Designing a minibinder against ribosomal protein bL21

The target is bL21, a protein of the large subunit of the bacterial ribosome.

Target sequence: MIAVIETSGRQYIVEEGKKIVLQRVKKRNGDAVVFDKVLLISGTGAFEVGNPYLSKASVTGKIVRDTKKKITVWKFKSKVRYRKKKGYTNNYSEVLIESIKH

The site is a stretch of beta strands and adjoining loops, with hydrophobic side chains flanked by polar and charged ones. The binder is a helical protein of 83 residues that meets it mainly through helix 1.

Starting binder: DSYYERQYRRNMTILQAIIRIVIKALAGGKDEKEVVKDTRFLKRAIVEFIRKNVKNKRLRRSMIEMLKGFTEDDFLEIVEEYQ

Computed backbone of the complex, before any changes:
Amino acid sequence: MIAVIETSGRQYIVEEGKKIVLQRVKKRNGDAVVFDKVLLISGTGAFEVGNPYLSKASVTGKIVRDTKKKITVWKFKSKVRYRKKKGYTNNYSEVLIESIKH
Amino acid sequence: DSYYERQYRRNMTILQAIIRIVIKALAGGKDEKEVVKDTRFLKRAIVEFIRKNVKNKRLRRSMIEMLKGFTEDDFLEIVEEYQ
């Protein structure tokens, strides 16, 4: 089962049993997180797209770790590479997606 | 960022999800990289899926327009990131 979620102004494609990396969530490792802004769900025999959100849908995950890995942003049109670092380290949370409910 | 930029990101992410769904369906558990080699057929399958399953006319049109610029390398990136 696949979904598209929106959190902190960004969109993520998620799948049950897989990890995503997103901007740091202020929760401890092992804590549950719930994403209630769902744009799309696709599963066995079901496909739904919200306008913009599917109000009955939610995605549940679990914080695995905090990480300082740079998030790779997938871009089709941008040719500009910009790396500006002024003593910042971006903090990210690795989240295991456990359930996509519809 | 602007209203248009937010909508573009939403629509692009929805399109990428649809592309992953179609590639996965066409591959049938086999090599997805082989599916993306026939870019014309893949695009046609994606357009057919969008027209059949996405009811919002503005969203359909936006995604079909964005799809026109996709190359084999773009599809390959989707396959590899999907892991």

All structures and binding changes here are computed predictions, not laboratory measurements. Each mutant carries two binder mutations and is built on, and compared with, the best design so far.

Is Ala17 to Ser with Asp74 to Ser predicted to gain affinity?

Result: No, predicted affinity falls sharply. Ala17 originally rests against target Ile13 and Leu40, and Asp74 against target Phe76, but the mutant cannot be placed reliably. A hydroxyl may be unwelcome in the greasy spot around position 17, though neither mutation is tested alone.

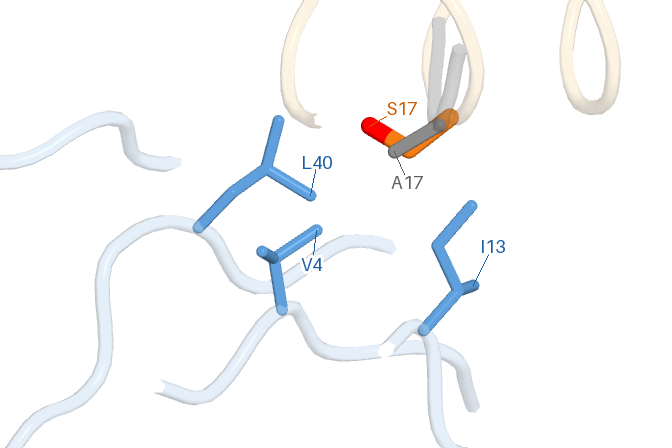
Ala17 to Ser beside target Val4, Ile13 and Leu40, with the old side chain gray, the new one orange and target residues blue. These views use one predicted model apiece and draw its polar contacts as dashes; the discussion ignores those that don't recur across predictions.

How does predicted binding shift, if at all, with Thr13 to Ile and Lys24 to Arg?

Result: It shifts far downward. Ile13 keeps threonine's contacts with target Val4, Gln11 and Ile13, and Arg24 keeps the salt bridge to target Glu15. Elsewhere, binder Arg10 loses its hydrogen bond to target Tyr53. The local contacts do not explain so large a drop.

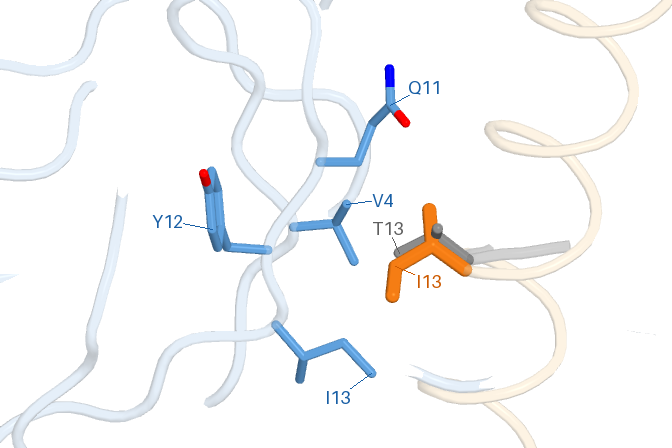
Thr13 to Ile beside target Val4, Gln11, Tyr12 and Ile13.

Evaluate Arg10 to Lys with Asp74 to Gly: better, worse or equivalent in the model?

Result: A worse predicted binder. Lysine retains the salt bridge to target Glu6 and contact with Gln11, but gives up Leu39 and the hydrogen bond to Tyr53. Arginine's longer, forked tip probably serves more partners at once. Gly74 also loses target Phe76 and may weaken helix 5.

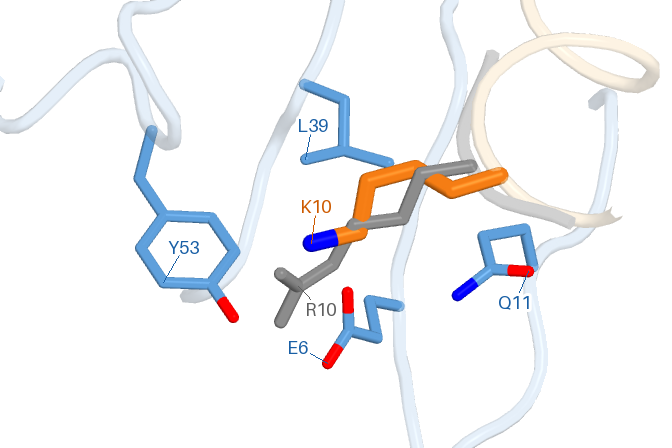
Arg10 to Lys beside target Glu6, Gln11, Leu39 and Tyr53.

Does Ile21 to Phe with Val54 to Met raise predicted affinity?

Result: No, it reduces predicted affinity. Phe21 adds target Leu40 to isoleucine's partners, Ser42 and Phe47, while position 54 trades target Phe47 for Val49. The binder adopts a different pose, suggesting that the larger side chains do not fit the original arrangement.

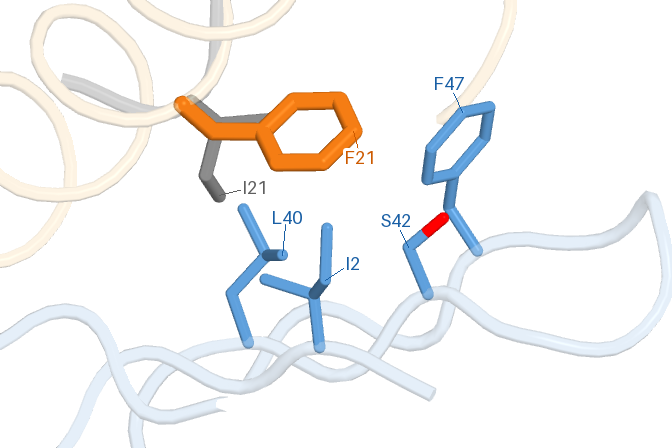
Ile21 to Phe beside target Ile2, Leu40, Ser42 and Phe47, with the old binder superimposed on the new pose.

Can you tell how modelled binding shifts with Gln16 to Lys and Glu77 to Gln?

Result: It stays about level in the model. Position 16 leaves target Phe76 and only grazes target Ile13, while position 77 lets go of target Trp74. These aromatic contacts apparently contribute little, and the mutations are not kept.

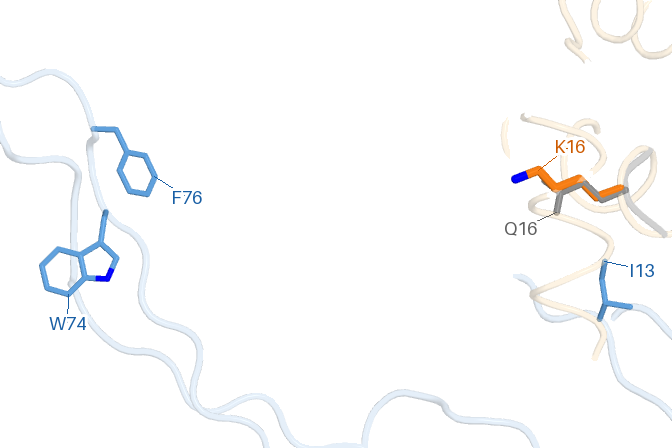
Gln16 to Lys beside target Ile13, Trp74 and Phe76.

Evaluate Arg10 to Lys with Phe70 to Thr: is predicted binding better, worse or equivalent?

Result: A much worse predicted binder. This time Lys10 touches target Gln11 and Leu39 but loses both the Glu6 salt bridge and the Tyr53 hydrogen bond. Binder Arg9 also loses its hydrogen bond to the target Gly9 backbone. Thr70 still meets target Phe76, so the polar losses are a plausible cause, although removing phenylalanine could also disturb the binder's fold.

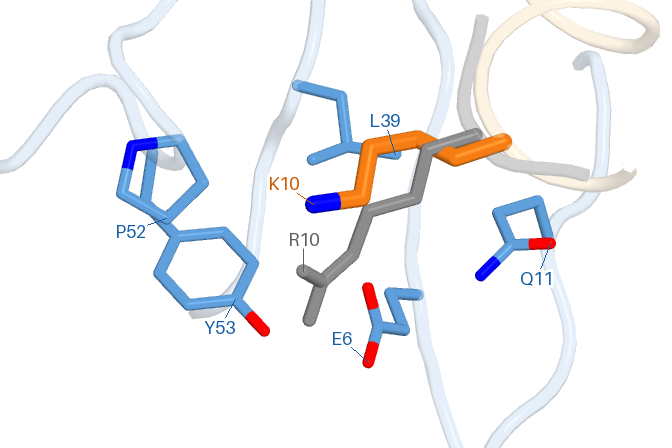
Arg10 to Lys beside target Glu6, Gln11, Leu39, Pro52 and Tyr53.

Is Thr13 to Arg with Ile78 to Leu expected to gain affinity?

Result: No, expected affinity declines. Arg13 preserves contact with target Val4, Gln11 and Ile13 and adds a hydrogen bond to the Gln11 backbone, while Leu78 loses target Phe76. Both replacements for Thr13 so far are larger, so space may be limited there.

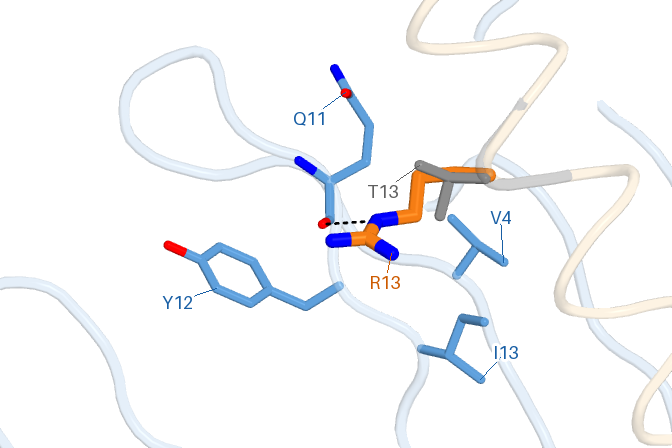
Thr13 to Arg beside target Val4, Gln11, Tyr12 and Ile13.

Which way, if any, does predicted binding move with Gln16 to Arg and Ile78 to Leu?

Result: It hardly moves in the prediction. Position 16 switches from target Phe76 to Trp74, and Leu78 again loses Phe76. Since Leu78 is tolerated here, Arg13 is the likelier cause of the previous decline. The starting design remains the best design so far.

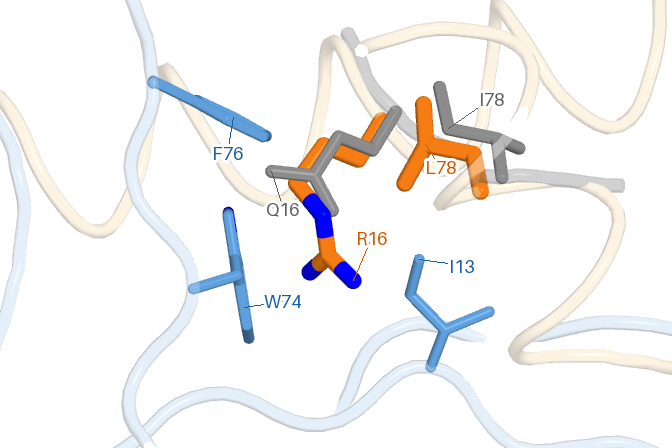
Gln16 to Arg and Ile78 to Leu beside target Ile13, Trp74 and Phe76.

Evaluate Met12 to Trp with Met63 to Leu: a better, worse or equivalent binder as modelled?

Result: A better predicted binder. Met12 lay against target Phe76, whereas Trp12 only brushes Phe76, Lys77 and Ser78. Position 63, in helix 4, has no lasting target contact before or after. The new contacts arise elsewhere: binder Ile14 and Val54 reach target Val49, and binder Ile21 reaches target Ile2. The pair may seat the binder better on this hydrophobic surface, though neither mutation can take the credit alone. Both are carried forward.

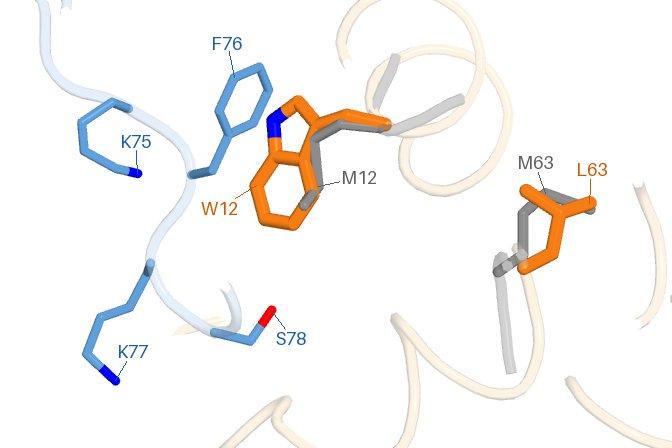
Met12 to Trp and Met63 to Leu, with target Lys75, Phe76, Lys77 and Ser78.

Does Thr13 to Leu with Ile14 to Met improve predicted affinity?

Result: No, predicted affinity drops steeply. Thr13 had met target Val4, Gln11 and Ile13, and Ile14 had met target Val49, but the model now finds no dependable binding arrangement. This fits crowding at position 13, although Met14 may contribute.

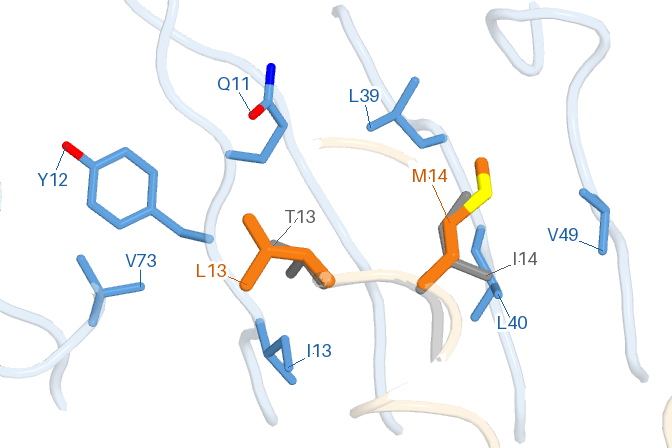
Thr13 to Leu and Ile14 to Met, with target Gln11, Tyr12, Ile13, Leu39, Leu40, Val49 and Val73.

How does computed binding respond to Tyr8 to Leu and Ile21 to Thr?

Result: Computed binding shifts downward. Thr21 hydrogen-bonds to target Ser42 but surrenders isoleucine's packing against Ile2, Ser42 and Phe47, and binder Val54 loses target Val49. Leu8 skims target Tyr82, where tyrosine had no regular partner. The hydrogen bond seems a poor trade for hydrophobic contact.

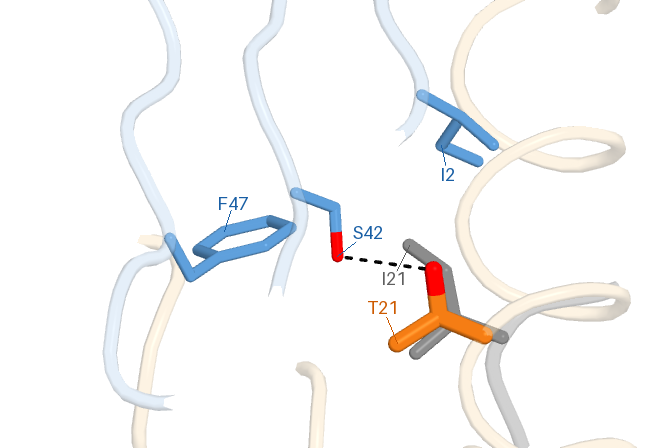
Ile21 to Thr beside target Ile2, Ser42 and Phe47.

Evaluate Arg20 to Leu with Lys24 to Arg: better, worse or equivalent by prediction?

Result: A better predicted binder. Arg20 was by now only grazing target Ile13 and Glu15, and Leu20 lightly touches target Ile2 and Ile13. Arg24 maintains the Glu15 salt bridge despite the nearby positive charge of target Lys18. The pose shifts, bringing binder Ile14 onto target Leu39 and binder Tyr82 onto target Ile13. Leucine plausibly suits its hydrophobic neighbors, but the two effects cannot be separated. Both mutations are kept, and Arg24's success here casts suspicion on Thr13 to Ile in their earlier pairing.

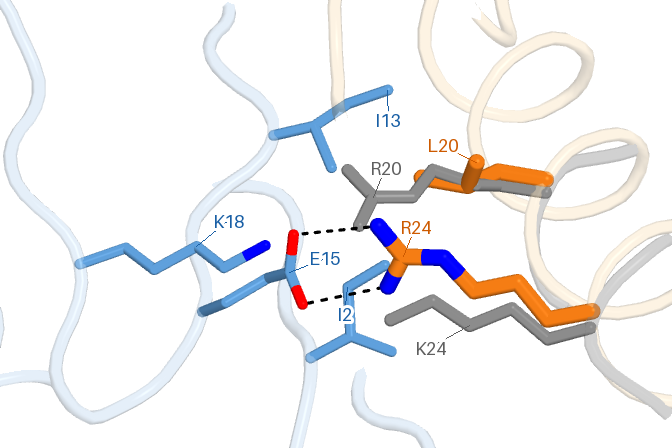
Lys24 to Arg and Arg20 to Leu beside target Ile2, Ile13, Glu15 and Lys18.

Is Arg10 to Phe with Ile21 to Leu a predicted gain in affinity?

Result: No, it greatly reduces predicted affinity. Arg10 engaged target Glu6, Gln11, Leu39, Pro52 and Tyr53. Phenylalanine, unable to form the salt bridge or hydrogen bond, keeps only Leu39. Leu21 retains isoleucine's partners, but the pose shifts: binder Ile14 picks up target Leu40, while binder Val54 and Leu59 lose target Val49. The missing arginine is the likelier problem.

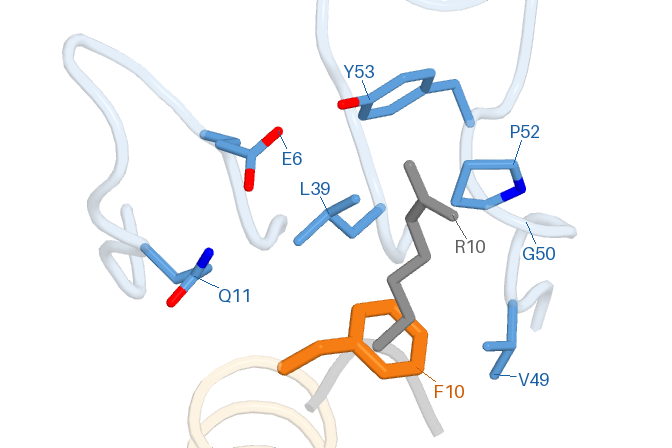
Arg10 to Phe beside target Glu6, Gln11, Leu39, Val49, Gly50, Pro52 and Tyr53.

Can you tell how predicted binding shifts with Leu20 to Ile and Asn56 to Leu?

Result: The prediction shows no real shift. Ile20 settles against target Ile13, and Leu56, in a loop, firms up a faint contact with target Asn51. Binder Ile14 meanwhile loses target Leu39. Gains and losses may cancel, and neither mutation is kept.

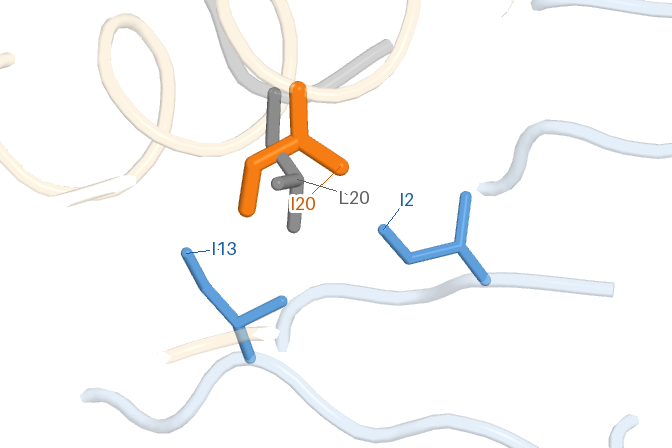
Leu20 to Ile beside target Ile2 and Ile13.

Evaluate Ile21 to Tyr with Leu59 to Phe: is modelled binding better, worse or equivalent?

Result: A far worse modelled binder. Tyr21 touches target Ser42 and Gly43 but abandons Ile2 and Phe47. Phe59 keeps target Val49, and binder Tyr82 regains a backbone hydrogen bond to target Lys18, yet binder Ile14 and Val54 both lose Val49, and Ile14 also loses Leu39. As with Phe21, an aromatic ring may be too bulky here.

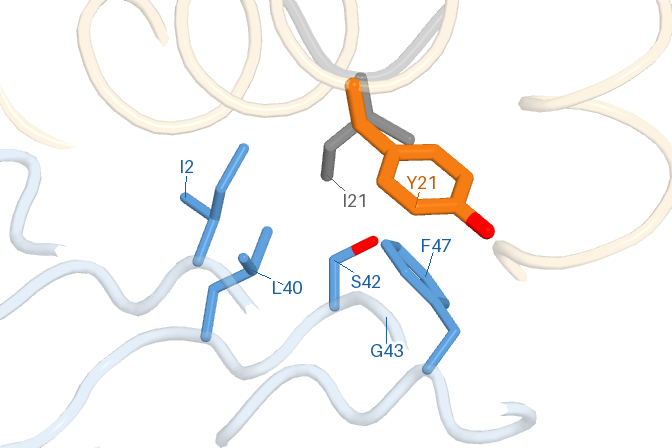
Ile21 to Tyr beside target Ile2, Leu40, Ser42, Gly43 and Phe47.

Does Asn53 to Gln with Tyr82 to Arg increase predicted affinity?

Result: No, predicted affinity is essentially unchanged. Gln53, in helix 3, meets target Phe47 as asparagine did. Arg82 keeps contact with target Ile13 and adds a hydrogen bond to its backbone and a salt bridge to Glu15. Such bonds near a chain end may barely repay the cost of displacing water. The mutations are set aside.

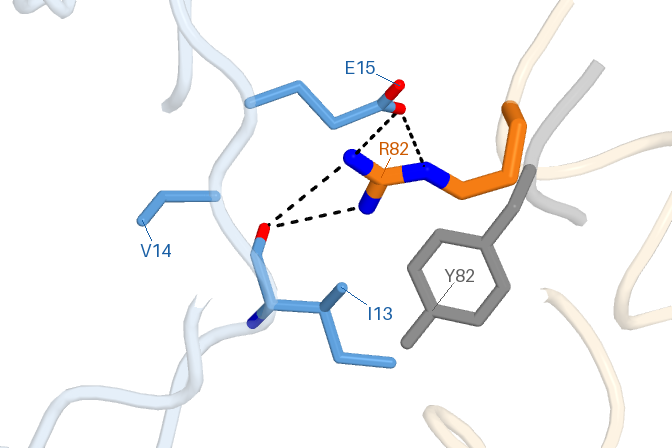
Tyr82 to Arg beside target Ile13, Val14 and Glu15.

How does expected binding shift, if at all, with Arg9 to Gln and Asn53 to Ile?

Result: Expected binding shifts downward. Gln9 loses arginine's hydrogen bond to the target Gly9 backbone and only brushes Gly9 and Gln11. Ile53 still meets target Phe47, but binder Ile14 loses target Leu39 and Val49, and binder Val54 loses Val49. The shorter glutamine may leave this end of helix 1 poorly anchored, though Ile53 could share responsibility.

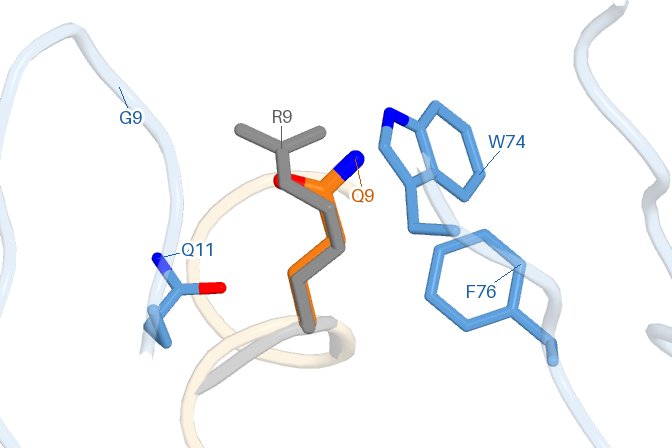
Arg9 to Gln with target Gly9, Gln11, Trp74 and Phe76, the old binder superimposed on the new pose.

Evaluate Ile18 to Glu with Leu20 to Met: a better, worse or equivalent predicted binder?

Result: A much worse predicted binder. Glu18 still lies against target Phe47, placing a negative charge on a hydrophobic ring, and Met20 now rests on target Ile2. Binder Ile14 loses target Val49, and binder Val54 loses both Phe47 and Val49. Burying the charge is the more plausible cause.

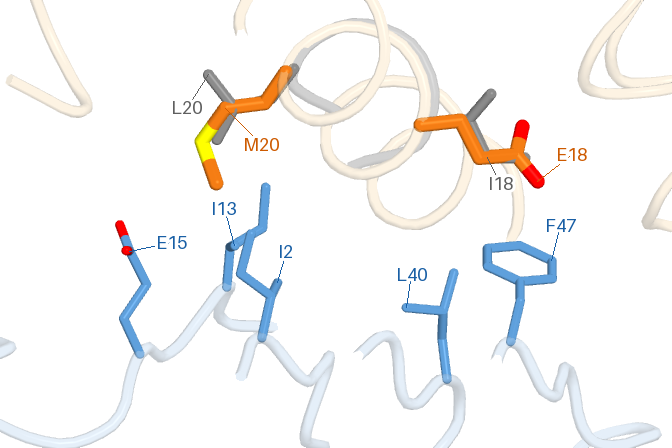
Ile18 to Glu and Leu20 to Met beside target Ile2, Ile13, Glu15, Leu40 and Phe47.

The best design overall combines Met12 to Trp, Arg20 to Leu, Lys24 to Arg and Met63 to Leu. It is predicted to bind far better than the start, and its interface is modelled with confidence.

Final binder: DSYYERQYRRNWTILQAIILIVIRALAGGKDEKEVVKDTRFLKRAIVEFIRKNVKNKRLRRSLIEMLKGFTEDDFLEIVEEYQ

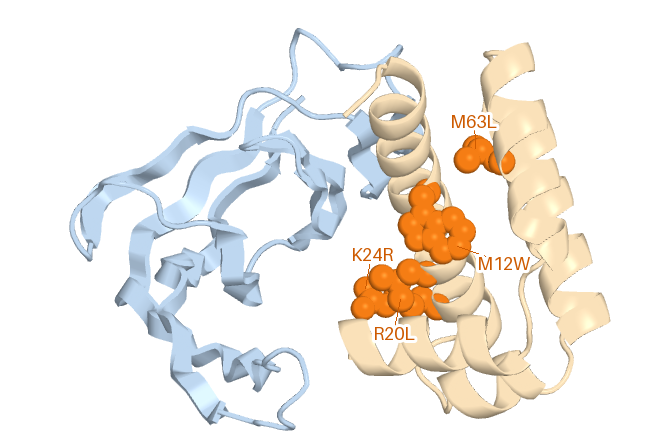
The final complex, with the target pale blue, the binder pale orange and side chains that differ from the start as orange spheres.

The predictions favor a hydrophobic center with polar anchors at either end of helix 1. At one end, binder Arg9 bonds to the target Gly9 backbone, and binder Arg10 joins target Glu6 and Tyr53. At the other, a positive side chain at binder position 24 pairs with target Glu15.

Between them, the model prefers small residues at binder Thr13 and Ala17, facing target Val4, Gln11, Ile13 and Leu40. It favors branched hydrophobic residues at binder Ile14, Ile18 and Ile21, covering target Leu39, Val49, Phe47 and Ile2. Binder Phe49, Asn53, Val54 and Leu59 complete the cover over target Phe47 and Val49. Leucine or isoleucine suits binder position 20, while contacts with target Trp74 and Phe76 appear dispensable.

With the caution that every mutation was tested in a pair, the predictions argue against replacing binder Arg9 or Arg10, enlarging Thr13, adding polarity at 17 or charge at 18, and putting aromatic or polar residues at 21. Extra hydrogen bonds alone bring no predicted gain, whereas both improvements come with broader contact across the target's hydrophobic strands.